A nanobody against a predicted ester cyclase from Bacteroidota

A phenylalanine on a helix is the only aromatic residue in this site on the target, a predicted ester cyclase from Bacteroidota. The rest of the site mixes aliphatic side chains with lysines, acidic residues and small polar groups.

Target sequence: MTHKTVIASSAKEIVLSCVKAINEQDFKIARTFVDDDMQFIGVMGSRDGAQAYFDDMEKMKLKYDVKKAIAEGDDVCLLYDLQISGKTIFGCGWYHVEDEKITSLKVIFDPRPLL

Starting nanobody: EVQLVESGGGVVQPGGSLRLSCAASGFTVGRSILYWYRQAAGIERELIARIISGGTTVYVDSVKGRFTISRDNSENTMYLQMNSLRAEDTGLYYCAALVLWEGATTVESYWGQGTLVTVSS

In silico complex, binder last:
Amino acid sequence: MTHKTVIASSAKEIVLSCVKAINEQDFKIARTFVDDDMQFIGVMGSRDGAQAYFDDMEKMKLKYDVKKAIAEGDDVCLLYDLQISGKTIFGCGWYHVEDEKITSLKVIFDPRPLL
Amino acid sequence: EVQLVESGGGVVQPGGSLRLSCAASGFTVGRSILYWYRQAAGIERELIARIISGGTTVYVDSVKGRFTISRDNSENTMYLQMNSLRAEDTGLYYCAALVLWEGATTVESYWGQGTLVTVSS
Repeated sequence: MTHKTVIASSAKEIVLSCVKAINEQDFKIARTFVDDDMQFIGVMGSRDGAQAYFDDMEKMKLKYDVKKAIAEGDDVCLLYDLQISGKTIFGCGWYHVEDEKITSLKVIFDPRPLL
Repeated sequence: EVQLVESGGGVVQPGGSLRLSCAASGFTVGRSILYWYRQAAGIERELIARIISGGTTVYVDSVKGRFTISRDNSENTMYLQMNSLRAEDTGLYYCAALVLWEGATTVESYWGQGTLVTVSS
């Protein structure tokens, strides 16, 4: 039996809720956690604005297996395994949250399995 | 045990108002992300309103200015005030919560049973 207590961190909750919605392919919900002008900086390219970011996410249908979530103030770091093109890749996402919405995401992973 | 119990649905004429309630137990609404969804017959359910733990709200365009999501932390209850109701607002209204438990790396979702709103003359 487990007795759980709700975690108080607003930024971590927002980021994990967005990732959950992406995993469920519920992009309408996922979009509600993201600022319209969100900046995405990835290994393979960057996107300016939530629309451009979610256009890609809807096509890629990524599945995140979050291993660790660490928050400091309004910054959240997720460590995860990611399913891409039939491969599992370990990666890290640095999310920044303002006014309870994600305003930037920088992603780091080893791209060699995809090259 | 987590439960969400909706109430307040009913039959109302166009232009009328209803207030839906979602009473929660097993978690604290003030520390959770809360939604109202609706589902018309034959259509996928759609998000209509969301409130985050810090109080920020989001509404879909079709209800903006007519519906208000709110919560009362002392009663552990979320509300949806629906004004200027239209026939298109007819449907089953669900409340839902996303809860991040201590030590978890994913949030868990919980749903109410739904309460029926019928807007007809």

Every structure and outcome here comes from computer prediction, and none from experiment. Numbering runs sequentially along each chain, with no antibody scheme, and residues belong to the binder unless marked as the target's.

At the start, I33 in CDR1 and R50 and I52 in CDR2 meet that phenylalanine, target F33. CDR2 also hydrogen-bonds to target T32 and E100, while CDR3 lies along the helix spanning target K12 to K20. Each mutant is built on the best design so far, the incumbent.

Seemingly, the T56S/V58I/S109T mutant has higher predicted affinity than the starting design. In CDR2, the larger I58 rests against target T32, which valine only grazed, while S56 loses threonine's hydrogen bonds to target E100. Position 109 stays at the fringe of target K20. Better packing may outweigh the lost bonds, but no replacement is tested alone. All three carry forward.

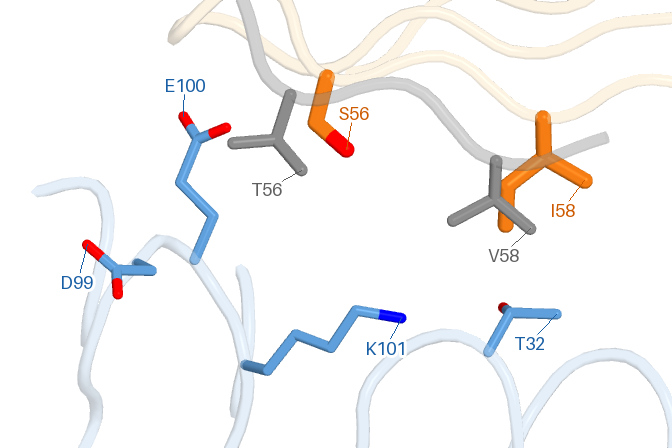
T56S and V58I near target T32 and E100, with old side chains gray, new ones orange and target residues blue. In every panel, a dashed line is a polar contact in that particular model; a bond that most other predictions lack is treated as absent in the text.

The way I see it, F27W is a non-event for predicted binding. Either ring at this CDR1 position only brushes target V6. A hydrogen bond appears between S53 and target E13, to no evident benefit, and the incumbent stays.

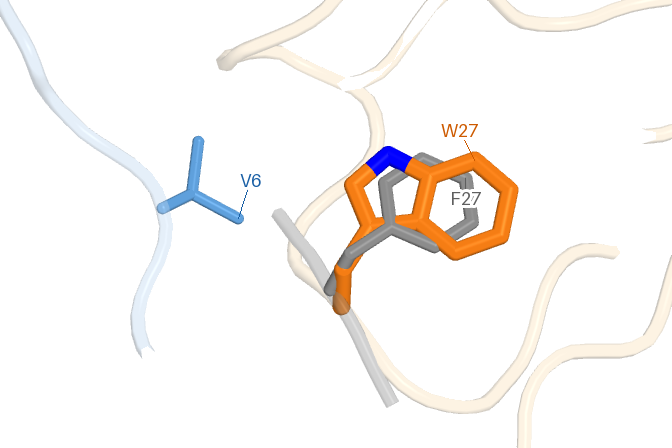
F27W beside target V6.

The computed outcome of F27I with T105N is a loss of binding. I27 has no lasting contact with the target. In CDR3, T105 hydrogen-bonded to the backbone of target V66, whereas N105 bonds to the backbone of target K67 and A69. Either that shift or the missing aromatic ring could be responsible, and neither replacement is kept.

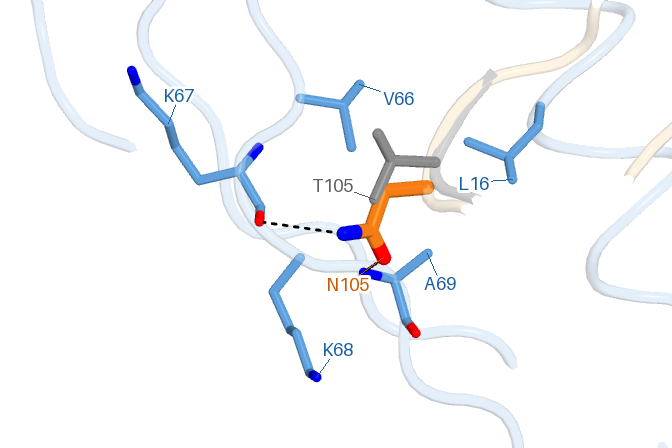
T105N alongside target V66, K67, K68 and A69.

For S32A, predicted affinity shows no real departure from the incumbent. This CDR1 serine skims target V6 and E13, and alanine skims only the latter, so the hydroxyl probably contributes little. S32 remains.

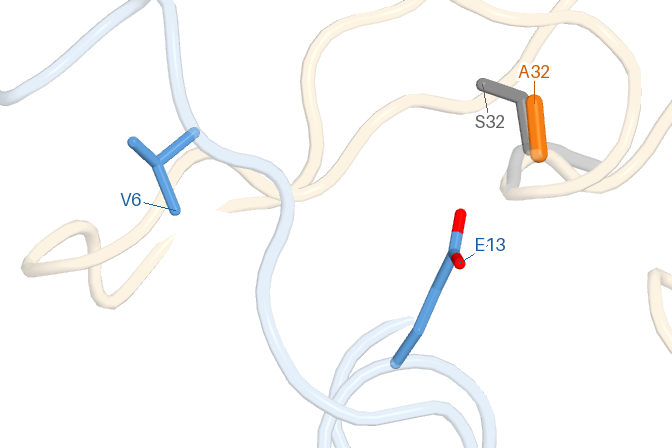
S32A with target V6 and E13.

Once R31D, S53L and V107P are introduced, the modelled interaction strengthens. D31 gives up arginine's packing against target V6 and A8. L53 in CDR2 settles against target S10 and E13, where serine made little contact, and P107 in CDR3 adds target S17 to valine's partners, target L16 and K20. S56 also regains hydrogen bonding to target E100. Leucine may cover the helix better and proline may steady the loop, though their shares cannot be separated. This mutant becomes the incumbent.

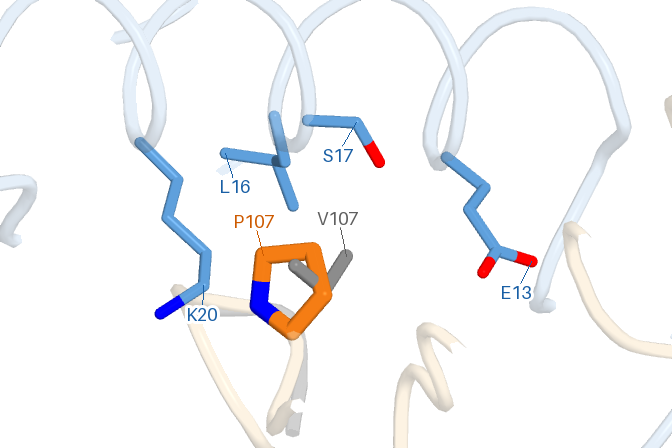
V107P against target L16, S17 and K20.

Y35P/G54D/L100G is predicted to be strongly unfavorable for binding, and it is dropped. No reliable complex emerges, so only the old contacts offer clues. L100 lay across target K12, E13 and L16, a surface glycine cannot cover. G54 bonded through its backbone to target E100, which could repel an aspartate, and proline at 35 might distort the nanobody's fold.

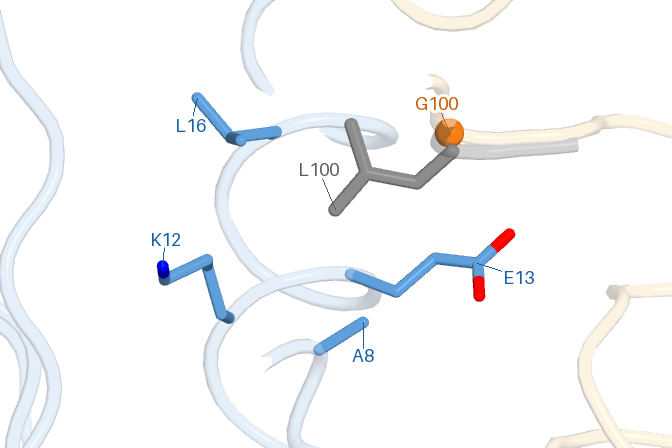
L100G laid onto the earlier design's pose, near target K12, E13 and L16.

The I33W/I52H/S56Y mutant's predicted affinity appears far lower than the incumbent's, and its placement on the target is uncertain. Previously I33 touched target E13 and F33, I52 touched target I14 and E100, and S56 hydrogen-bonded to that same E100. Rings at all three positions plausibly overcrowd this region. The incumbent stands.

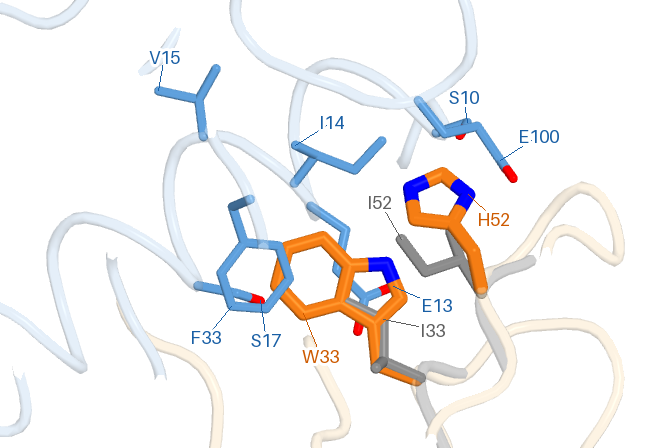
I33W and I52H overlaid on the earlier pose, among target E13, I14, F33 and E100.

As I read it, I33L/I52L/P107M makes little difference to modelled binding. Both leucines keep the partners of the isoleucines they replace. M107 still meets target L16 and S17, trading target K20 for E13. These hydrophobic exchanges seem tolerated as a group, but they are not adopted.

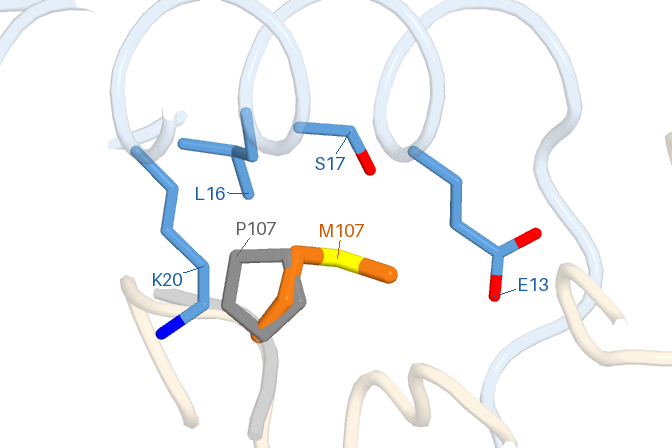
P107M beside target E13, L16, S17 and K20.

The outcome of I52A is a predicted gain in binding. Isoleucine pressed against target I14 and E100, and alanine hardly reaches them, yet the neighboring L53 gains a backbone hydrogen bond to target E100. A smaller side chain may let CDR2 sit more comfortably. The bond alone is an incomplete explanation, since it also appears in the preceding, neutral mutant. A52 joins the incumbent.

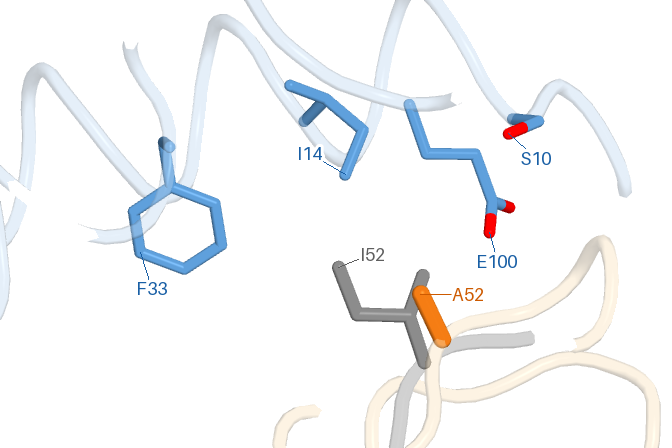
I52A near target I14, F33 and E100.

For D31R/I58V/T109S, expected affinity declines from the incumbent. Each replacement restores a starting residue. D31 has by now come to rest on target V6, whereas R31 only grazes target I7 and E13. Positions 58 and 109 keep their partners, but R50 loses a hydrogen bond to target T32. These losses may explain the decline, and the reversions are discarded.

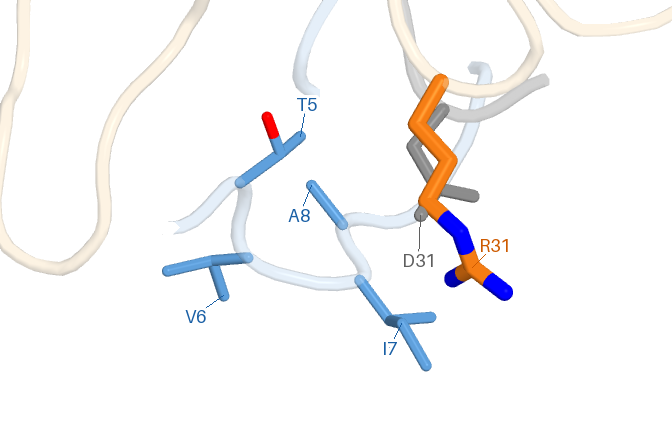
D31R next to target T5, V6, I7 and A8.

Once I58Y and T106P are in place, the predicted interaction weakens sharply, leaving no dependable bound arrangement. I58 lay against target T32, and T106 in CDR3 against target K20. Tyrosine may be too bulky, or a proline directly before P107 may bend the loop away from the helix. Neither is retained.

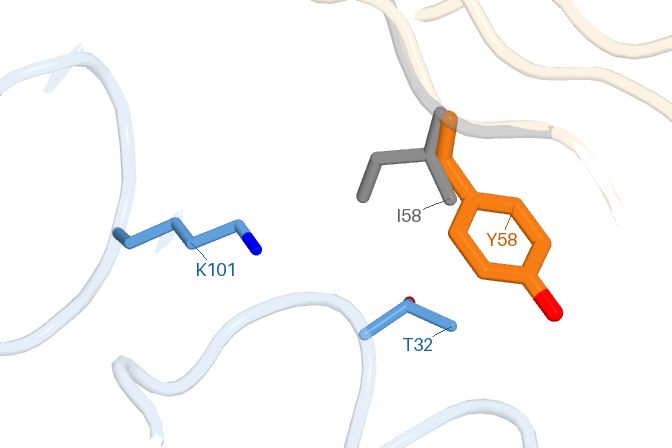
I58Y superimposed on the earlier pose, with target T32 and K101.

I33V with L98I is highly unfavorable for computed binding. The shorter V33 keeps target F33 but loses target E13, while position 98 in CDR3 leaves target S17 and K20 for target F33. R50 loses its own contact with that ring and a hydrogen bond to target T32. Small changes in shape appear to unsettle the surrounding contacts, and the incumbent is unchanged.

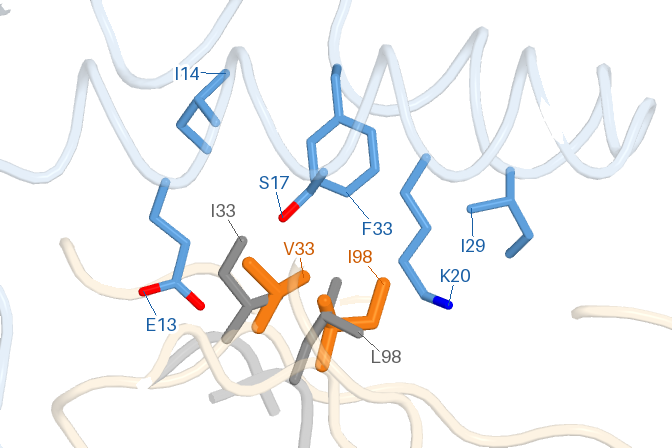
L98I and I33V among target E13, S17, K20 and F33.

Seemingly, P107E leaves predicted affinity far below the incumbent's, with no trustworthy pose. Proline sat against target L16, S17 and K20, and its backbone hydrogen-bonded to the lysine. Glutamate might look like a partner for that lysine, but it probably puts charge where a nonpolar group fits, consistent with the tolerance of valine and methionine here. P107 stays.

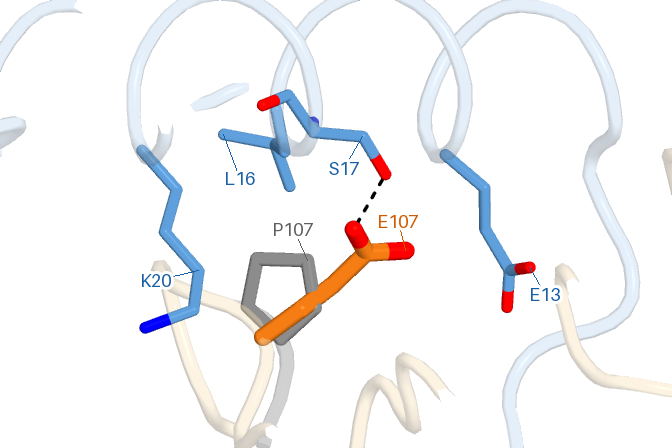
P107E with target E13, L16, S17 and K20.

To my eye, R50Y with L100K is a large loss for predicted binding, and the mutant cannot be placed with confidence. Tyrosine is unlikely to reproduce arginine's hydrogen bonds to the side chain and backbone of target T32. Lysine at 100 would bring positive charge to where leucine met target K12, E13 and L16. Either could be at fault, and both are set aside.

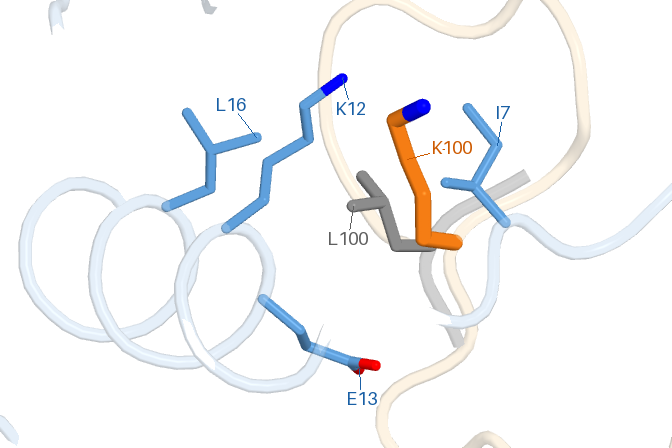
L100K mapped onto the earlier pose, near target K12, E13 and L16.

The modelled outcome of L98D with W101H is a gain in binding. D98 exchanges leucine's packing against target S17 and K20 for a hydrogen bond to the serine, and T109 now hydrogen-bonds to the lysine. H101, also in CDR3, loses tryptophan's contacts with target K4 and V6. Polar partners may suit this end of the helix, although neither replacement is isolated. The pair enters the incumbent.

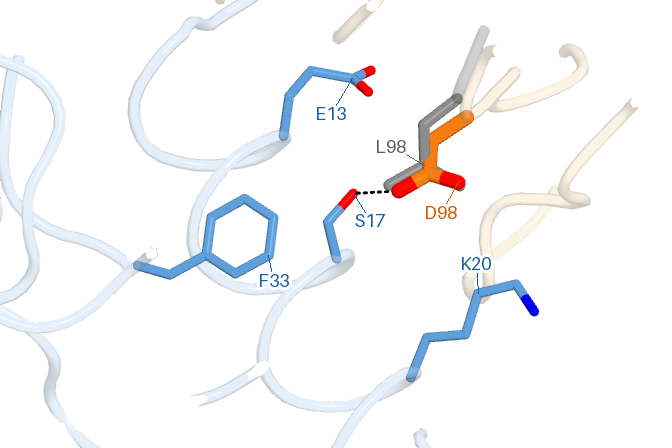
L98D near target S17, K20 and F33.

For R50F/A52V/T109D, predicted affinity falls steeply from the incumbent, and no convincing complex forms. Phenylalanine cannot supply arginine's hydrogen bonds to target T32. Valine adds back bulk near target I14 and E100, though larger residues have fitted there, and aspartate replaces the threonine that bonded to target K20. I suspect the loss of R50 most, without proof. The mutant is rejected.

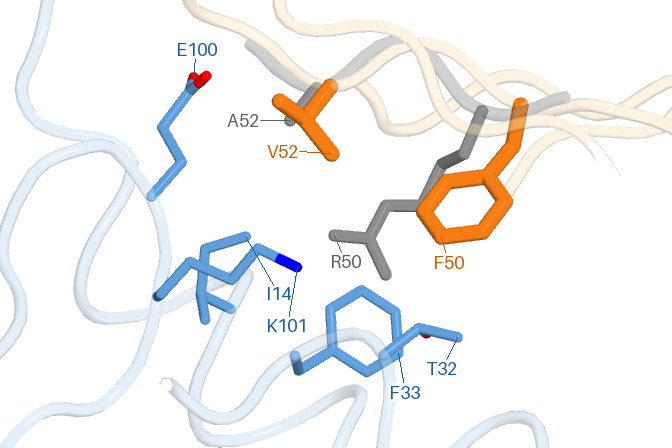
R50F and A52V among target I14, T32, F33 and E100.

The best design overall is the incumbent carrying R31D, I52A, S53L, T56S, V58I, L98D, W101H, V107P and S109T. It is predicted to bind far better than the start, with a confidently modelled interface.

Final sequence: EVQLVESGGGVVQPGGSLRLSCAASGFTVGDSILYWYRQAAGIERELIARIALGGSTIYVDSVKGRFTISRDNSENTMYLQMNSLRAEDTGLYYCAADVLHEGATTPETYWGQGTLVTVSS

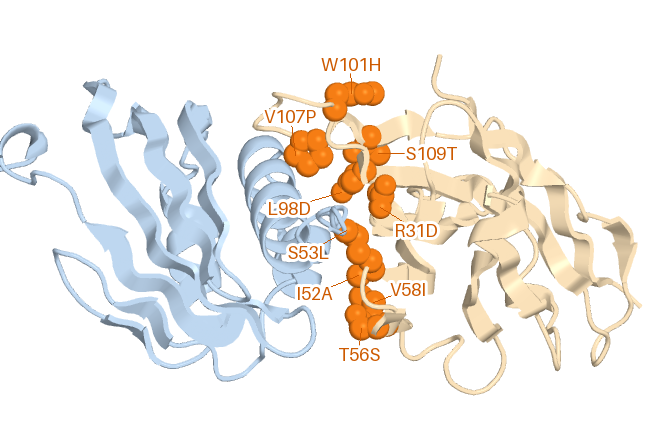
The whole final complex, with the target pale blue, the binder pale orange and side chains that differ from the start as orange spheres.

Around target T32 and F33, the predictions favor arginine at binder position 50 for hydrogen bonding, supported by medium-sized aliphatic residues at 33 and 58. Near target E100 they favor a compact CDR2, with alanine at 52, the only gain traced to a single replacement, and L53, G54 and S56 offering backbone hydrogen bonds. Along the target helix they favor nonpolar L100 and P107 over target L16, with polar D98 and T109 meeting target S17 and K20. T105 ties CDR3 to the backbone of target V66.

The clearest thing to avoid is glutamate at 107. On the weaker evidence of combined replacements, the predictions also disfavor aromatic residues at 50, bulky rings at 33, 52, 56 and 58, glycine or lysine at 100, and proline at 35 or 106.